# Designing a minibinder for a helical site on a YlbF family regulator

The site on this YlbF family regulator, from an Oscillospiraceae bacterium, mixes aromatic and aliphatic side chains with amides and charges. A binder has to cover the nonpolar surface while accommodating the polar groups around it. Structures and binding effects here are computed, with none measured experimentally.

Target sequence: MEIMELARELGNMLKKTDVMKRAQAAEAAFQADSALQADISEYNAQQQAISSTEDEAFRTAIKERIDSLYDKIIGYPAYVEYLRANEEVSRLMNDVNEEINFAITGEHSSCGGNCSSCGGCH

Starting binder, 68 residues: QISVSEAFDILEEIAKEAGAPPQHLVVLDLERRRFEEEAGEDGEISPNTARNLLFMLLFAALRRRRQQ

Co-folded model of the target and the binder:
């Protein structure tokens, strides 16, 4: 019970960070970009079509369309921001996990390399 | 270390088991293609990179579940 209460409080604090707010805004913009979502949907459909098609001319045409969609999708500002915002979330969550691991083990991976002198660091 | 191909195969399986929608699976495939172009299919992904990709997928899936 107490551990789960602390976990919920941690989640509430994480939710208020600029990193998580950016990720929420990026998700909303990603979903709201109709052109981007249409291109993603077609990309998915073309990937399904190429996996079920054995005609080499047809497979080549599908592959060319997939390549064109790839180039287009990775150029959408809403897609780029979605990726960057979620990369920052991942970095934050790795930091949180590292702090939890330090509390459990007593070891911190970012200790300044000369930990043998920590007891004598004045 | 694991190869790009192995890492994304694992990530895709985790995403499907977590109930990721088709749009997020497409994003994963687009990221696979980007990593393959930069390092090759047999190139290696560091443990930190693999962990970052996993966290990105898990938190995107959790946020979506709350909206349902």
């Amino acid at each position: 019970m107490e551990i789960m209460e602390l976990a919920r409080e941690l989640g509430n604090m994480l939710k208020k960070t600029d990193v998580m707010k950016r990720a929420q805004a990026a998700e909303a913009a990603f979903q709201a970009d109709s052109a981007l979502q249409a291109d993603i949907s077609e990309y998915n459909a073309q990937q399904q079509a190429i996996s079920s098609t054995e005609d080499e001319a047809f497979r080549t045409a599908i592959k060319e369309r997939i390549d064109s969609l790839y180039d287009k999708i990775i150029g959408y500002p809403a897609y780029v921001e979605y990726l960057r915002a979620n990369e920052e979330v991942s970095r934050l969550m790795n930091d949180v996990n590292e702090e939890i691991n330090f509390a459990i083990t007593g070891e911190h991976s970012s200790c300044g390399g000369n930990c043998s002198s920590c007891g004598g660091c004045h | 270390q694991i190869s790009v191909s192995e890492a994304f195969d694992i990530l895709e399986e985790i995403a499907k088991e977590a109930g990721a929608p088709p749009q997020h699976l497409v994003v994963l495939d687009l990221e696979r293609r980007r990593f393959e172009e930069e390092a090759g299919e047999d190139g290696e992904i560091s443990p930190n990179t693999a962990r970052n990709l996993l966290f990105m997928l898990l938190f995107a899936a959790l946020r979506r579940r709350r909206q349902q």

The binder's second helix sets V26, V27 and L30 against a surface formed by target F30, I40, Y43, Y70, I73 and Y79. Its third helix lies along target N86, S90 and M93. Each mutant is made from and compared with the reference, the best design so far, and mutations always name binder residues.

## 1. V26L/D29I

Introduced into the starting design, V26L/D29I produces a large loss in predicted binding. V26 rests against target I40, Y43 and N44, whereas leucine no longer meets Y43. Isoleucine at 29 touches Y43 but cannot make the aspartate's hydrogen bonds to target Y43 and Q47. Either change could be responsible, and neither is kept.

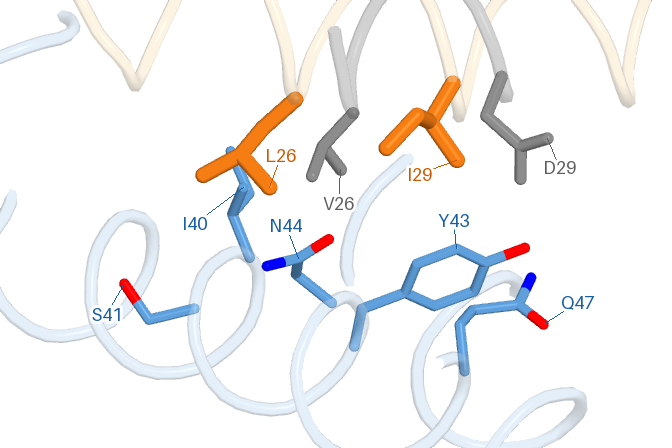
V26L/D29I near target I40, Y43, N44 and Q47, with old side chains in gray, new ones in orange and target residues in blue. Here and below, any dashes link polar atoms that lie close in one sampled model; the text counts only contacts that most of the models share.

## 2. F55Y

The binder is changed by F55Y, with no net effect on predicted binding. Tyrosine retains the ring's contacts with target S90 and M93, adds N94, and hydrogen-bonds to N97. That bond may only repay the cost of taking the hydroxyl out of water. The reference stands.

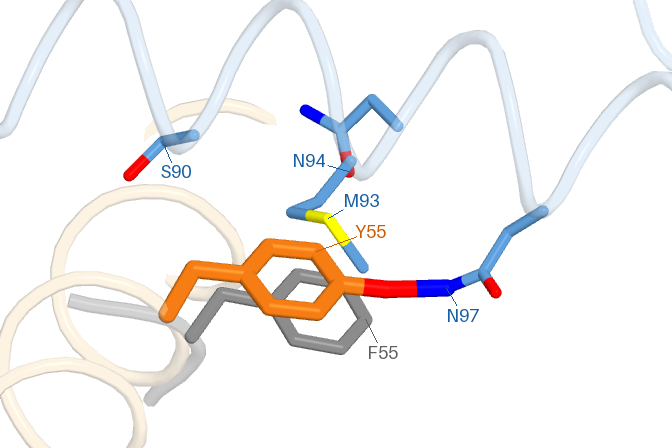
F55Y beside target S90, M93, N94 and N97.

## 3. Q23L/R51Y

The modelled interaction between the target and the Q23L/R51Y variant suffers. Q23 only grazes target Q31, Q37 and I40, while leucine settles against target F30, Q31 and I40. Tyrosine at 51 likewise firms up a faint contact with target N94. Elsewhere, binder R34 gains a backbone hydrogen bond with target Y70 and binder V26 loses Y43. The added contact does not pay, perhaps because it puts less polar groups beside target amides. Both mutations are dropped.

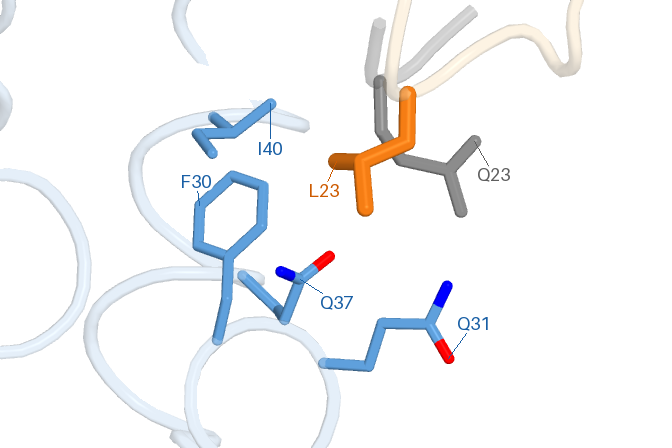
Q23L among target F30, Q31, Q37 and I40.

## 4. L30I

Following L30I, the complex shows essentially unchanged predicted binding. Leucine sits among target Y43, Y70, I73 and Y79, and isoleucine keeps all but Y79. This hydrophobic pocket seems to accept either isomer, and leucine stays.

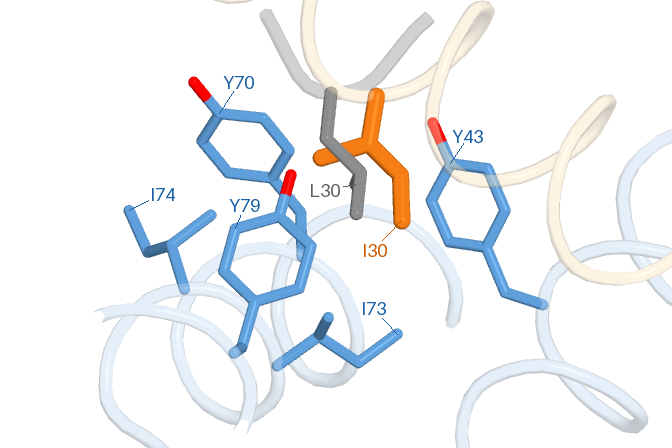
L30I among target Y43, Y70, I73, I74 and Y79.

## 5. L30I/R33F

With L30I/R33F, the binder is predicted to grip the target worse. I30 preserves leucine's contacts this time. R33 lies along target Y70 and forms a salt bridge with D67, despite the like charge of nearby K63, whereas phenylalanine retains only Y70. Binder D29 also loses its bond to target Q47. Since L30I alone is neutral, R33F and the missing salt bridge are the likely cause. The pair is discarded.

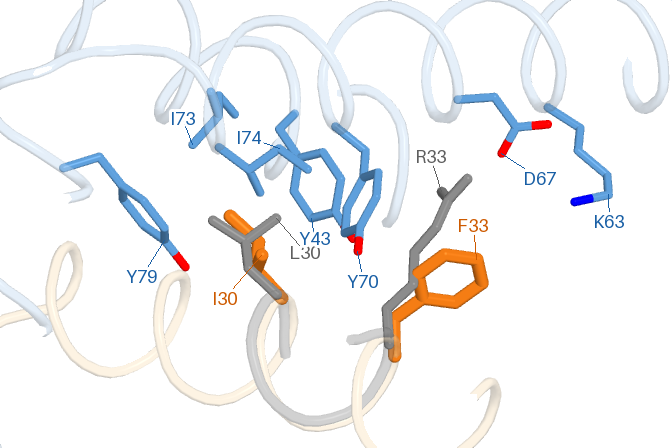
L30I/R33F near target Y43, K63, D67, Y70 and Y79.

## 6. L30W/R33Y

In the reference, L30W/R33Y produces a large loss in computed binding. The mutant cannot be placed reliably on the target, so its contacts cannot be interpreted. Tryptophan may overfill the leucine pocket, and tyrosine lacks the charge to pair with target D67, but these effects are not separated. Neither mutation is retained.

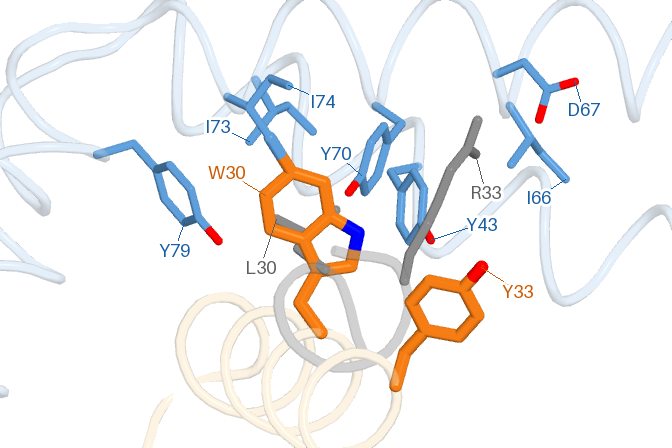
L30W/R33Y with target Y43, D67, Y70, I73 and Y79.

## 7. H24T/F55Y

The binder is changed by H24T/F55Y, and no net effect on binding is predicted. Threonine gives up the histidine's hydrogen bond to target Y82, and Y55 adds contact with N94 without bonding to N97. Binder Q23 gains a hydrogen bond to target Q37, while binder V27 loses target F30. The histidine's bond appears dispensable in this setting, but the reference stands.

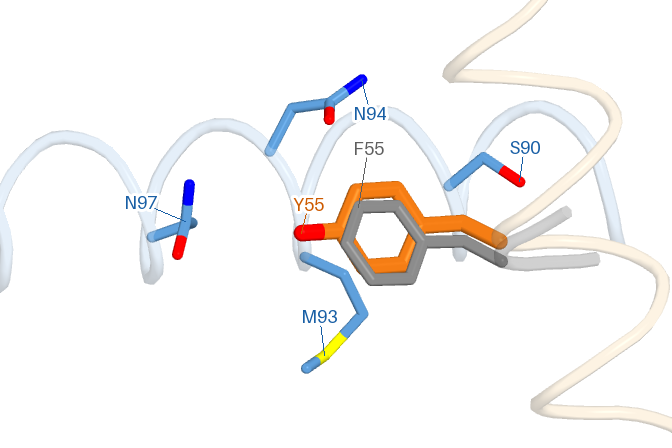
F55Y with target S90, M93, N94 and N97.

## 8. V26M

The predicted interaction between the target and the V26M variant suffers. Like leucine, methionine meets target I40 and N44 but misses Y43. Binder Q23 picks up target F30, while neighbouring D29 loses its hydrogen bonds to target Y43 and Q47. A longer side chain probably keeps this part of the helix from seating as closely, and valine stays.

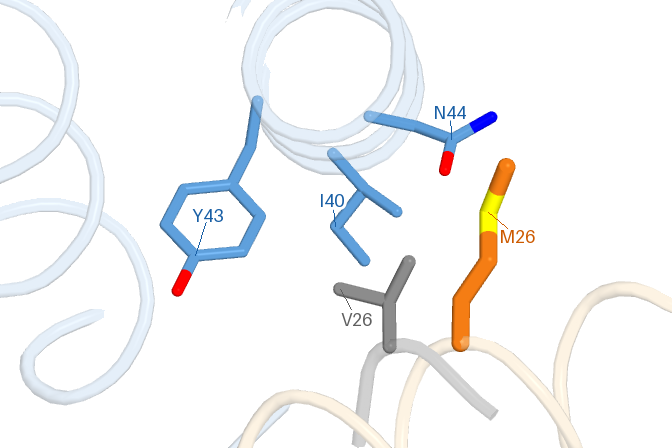
V26M beside target I40, Y43 and N44.

## 9. D29L/R34N

Following D29L/R34N, the complex shows little change in modelled binding. Leucine trades the aspartate's hydrogen bonds for glancing contact with target Y43 and N44, and binder V26 loses Y43. Asparagine at 34 only brushes target Y70, as arginine does. The D29 bonds thus look expendable, which casts more suspicion on V26L in the first mutant. Neither change is adopted.

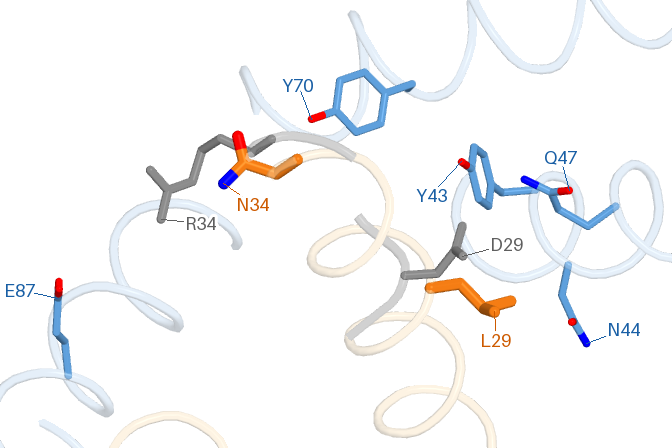
D29L/R34N near target Y43, N44, Q47 and Y70.

## 10. Q23N/F55Y

With Q23N/F55Y, the binder is predicted to grip the target better. The shorter asparagine turns glutamine's loose contacts into hydrogen bonds with target Q31 and Q37. Y55 bonds to target N97 and exchanges M93 for N94, while binder D29 loses its bonds to target Y43 and Q47. F55Y alone is neutral, so the amide pairing at 23 probably matters, although it may depend on the tyrosine. This mutant becomes the reference.

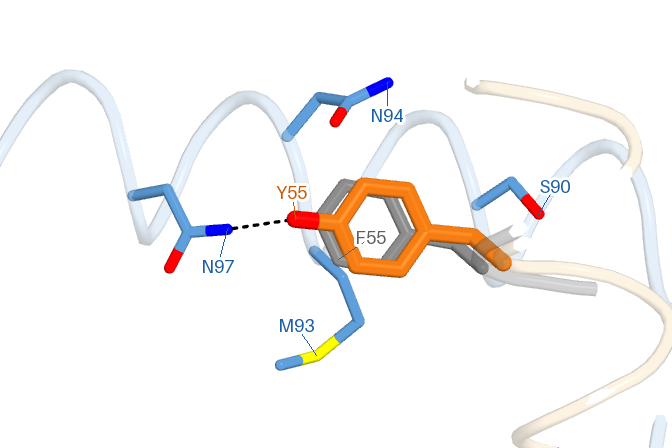
F55Y facing target S90, M93, N94 and N97.

## 11. L30I/F35Y

Introduced into the new reference, L30I/F35Y produces no net change in predicted binding. I30 again falls short of target Y79, which gains a hydrogen bond from binder E31, and binder R34 reaches target I74. Neither aromatic residue at 35 makes lasting contact with the target, so the hydroxyl has little to offer. The pair is not kept.

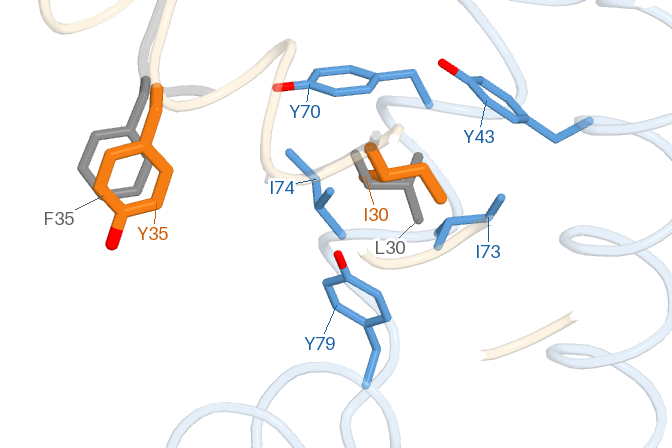
L30I/F35Y with target Y43, Y70, I73, I74 and Y79.

## 12. R34V

The binder is changed by R34V, and severe impairment of binding is predicted. Valine contacts target Y70 more fully than arginine does, and binder E31 bonds to target Y79, although binder R33 no longer lies against D67. These shifts hardly explain so large a loss. Given that asparagine is tolerated alongside D29L, a nonpolar, β-branched residue may simply suit this helical position poorly. Arginine stays.

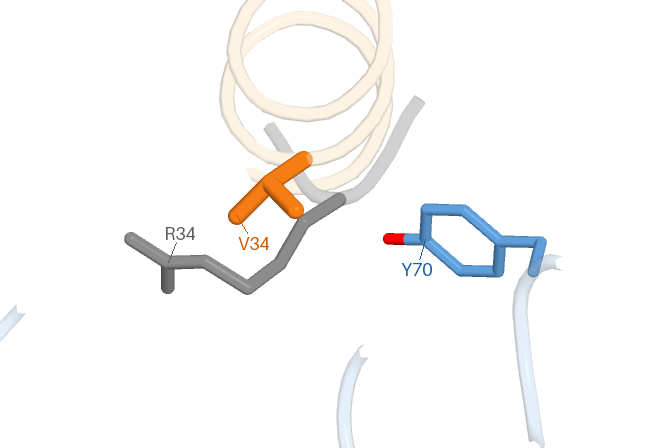
R34V beside target Y70.

## 13. L30I

The modelled interaction with the target is essentially unaffected by L30I in the current reference. Isoleucine again loses target Y79, while binder E31, R34 and R63 gain target Y79, I74 and A23, respectively. Binder R33 stops lying against target D67 here too, so that shift alone is unlikely to explain the R34V result. Leucine is retained.

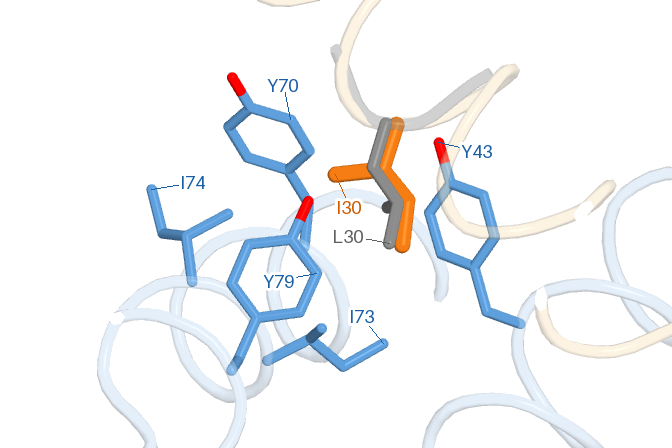
L30I within the group of target Y43, Y70, I73, I74 and Y79.

## 14. Q1G/A18V

Following Q1G/A18V, the complex shows improved predicted binding. Neither the N-terminal position nor position 18, in the first helix, makes steady contact with the target before or after. Elsewhere, binder H24 settles against target Y82, E31 bonds to target Y79, and R51 meets target N94. Binder H24 loses a hydrogen bond to target E27, V27 leaves target Y82, and N52 loses a backbone bond with target S90. The effect is presumably indirect, perhaps through the binder's fold, and cannot be assigned to either mutation. Both are carried forward.

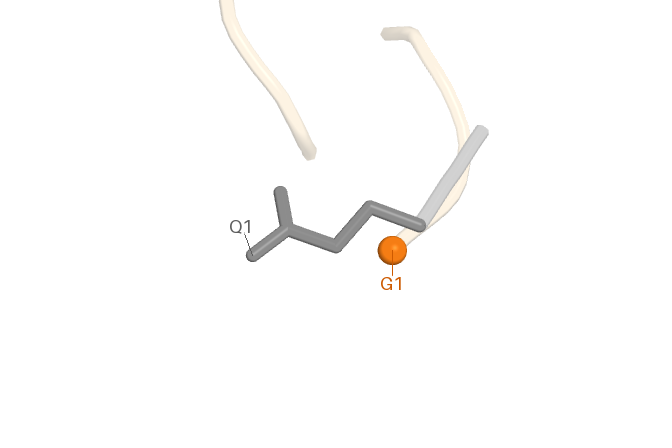
Q1G, with no target residue close enough to be drawn.

## 15. R34K

With R34K, the binder is expected to grip the target better. In the reference, R34 now has a backbone hydrogen bond with target Y70, and lysine preserves both that bond and the positive charge. The new contacts are on the third helix, where binder N52 and M56 gain backbone hydrogen bonds with target N86. The slimmer side chain may let the binder seat differently, though the local contacts do not show how. This mutant becomes the reference.

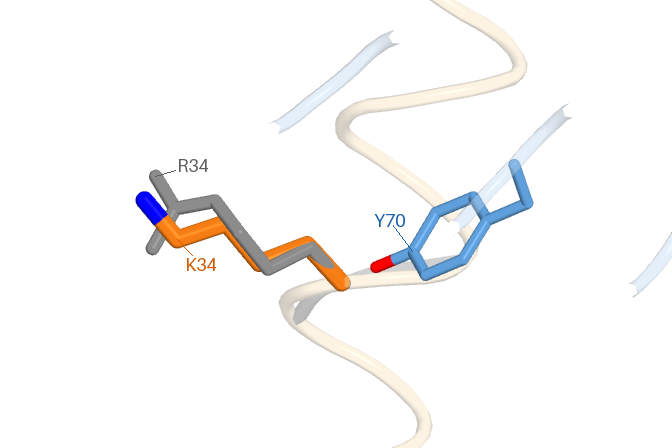
R34K next to target Y70.

## 16. N52I

Introduced into that reference, N52I produces a large loss in predicted binding. N52 lies against target E87 and S90, hydrogen-bonds to S90 and has a backbone bond with N86. Isoleucine still touches E87 and S90, but its only hydrogen bond is a backbone one with S90, and binder M56 also loses its bond with N86. A bulky hydrocarbon probably fits this polar patch poorly. Asparagine stays.

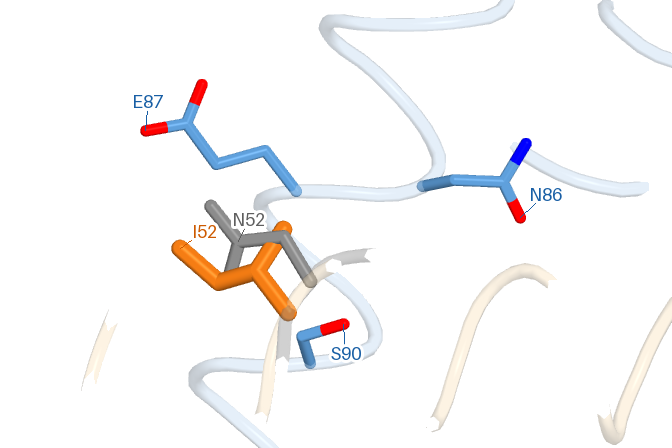
N52I against target N86, E87 and S90.

## 17. V26T/N52T

The binder is changed by V26T/N52T, with no net effect on computed binding. T26, close to valine in shape, keeps target I40 and Y43 but loses N44. T52 touches target N86 and E87 without the asparagine's hydrogen bonds, and the M56 bond with N86 disappears again. Unless V26T compensates, this suggests that isoleucine's penalty at 52 comes more from bulk and hydrophobicity than from lost bonds. The reference stands.

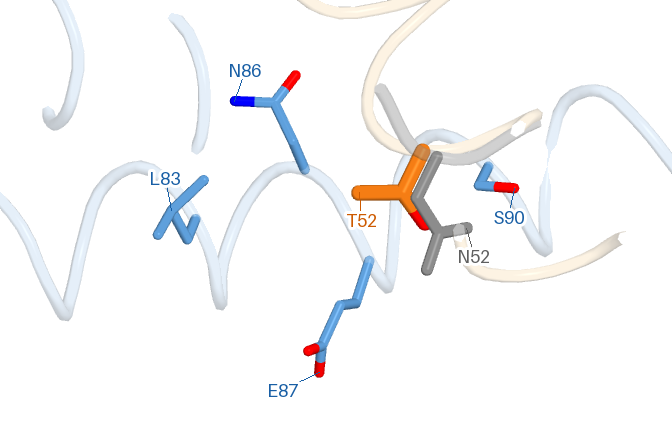
N52T near target L83, N86, E87 and S90.

## 18. D29A/L30I

The predicted interaction between the target and the D29A/L30I variant is about the same. D29 has no stable target contact in the reference, and alanine makes none. I30 loses target Y79 and binder M56 loses its backbone bond with target N86, at no apparent cost. Neither mutation is kept.

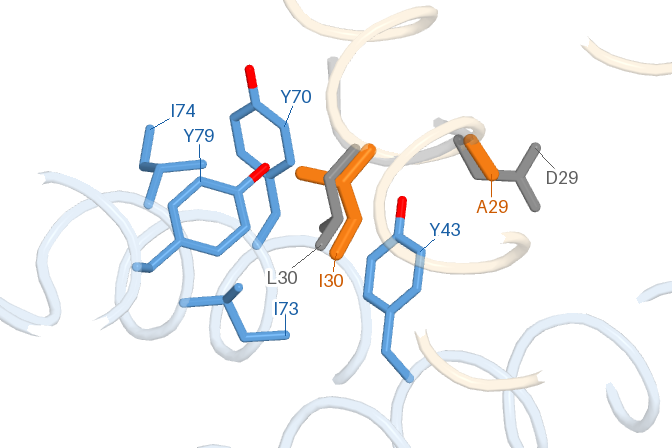
D29A/L30I with target Y43, Y70, I73, I74 and Y79.

## What the predictions favor

The best design is mutant 15, which carries Q1G/A18V/Q23N/R34K/F55Y. It is predicted to bind far better than the starting design, with a confidently modelled interface.

Final sequence: GISVSEAFDILEEIAKEVGAPPNHLVVLDLERRKFEEEAGEDGEISPNTARNLLYMLLFAALRRRRQQ

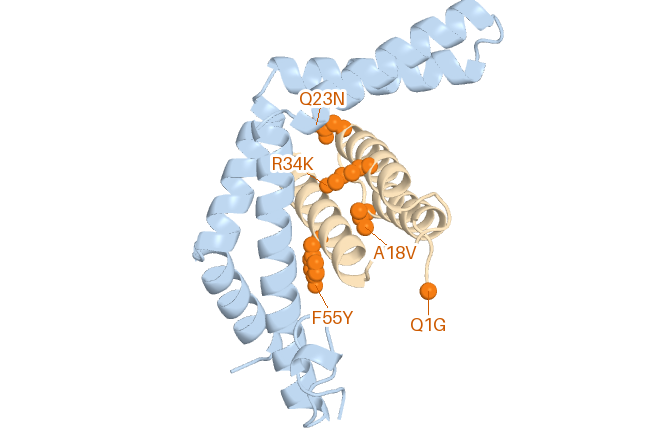
The final complex, with the target in pale blue, the binder in pale orange and the side chains that differ from the start as orange spheres.

The predictions favor a compact hydrophobic centre on the binder's second helix. Position 26 suits valine, or possibly threonine, against target I40 and Y43, and position 30 takes leucine or isoleucine among target Y43, Y70, I73 and Y79. Binder V27, against target F30 and Y79, completes this centre but is untested.

Around it, the favored residues are polar: asparagine at 23 for target Q31 and Q37, arginine at 33 for target D67, and lysine at 34 beside target Y70. Position 29 is comparatively permissive.

On the third helix, a small polar residue at 52 suits target N86, E87 and S90, and either phenylalanine or tyrosine at 55 covers S90 and M93. Binder M56 lies against target Y82, L83 and N86, F59 meets target M20, V89 and M93, and R63 forms a salt bridge with target E27, though none of these is varied.

The predictions argue against longer side chains at 26, aromatic replacements for R33 (especially with tryptophan at 30), valine at 34 and isoleucine at 52. Extra hydrophobic contact at the polar rim is not, by itself, a sign of better predicted binding.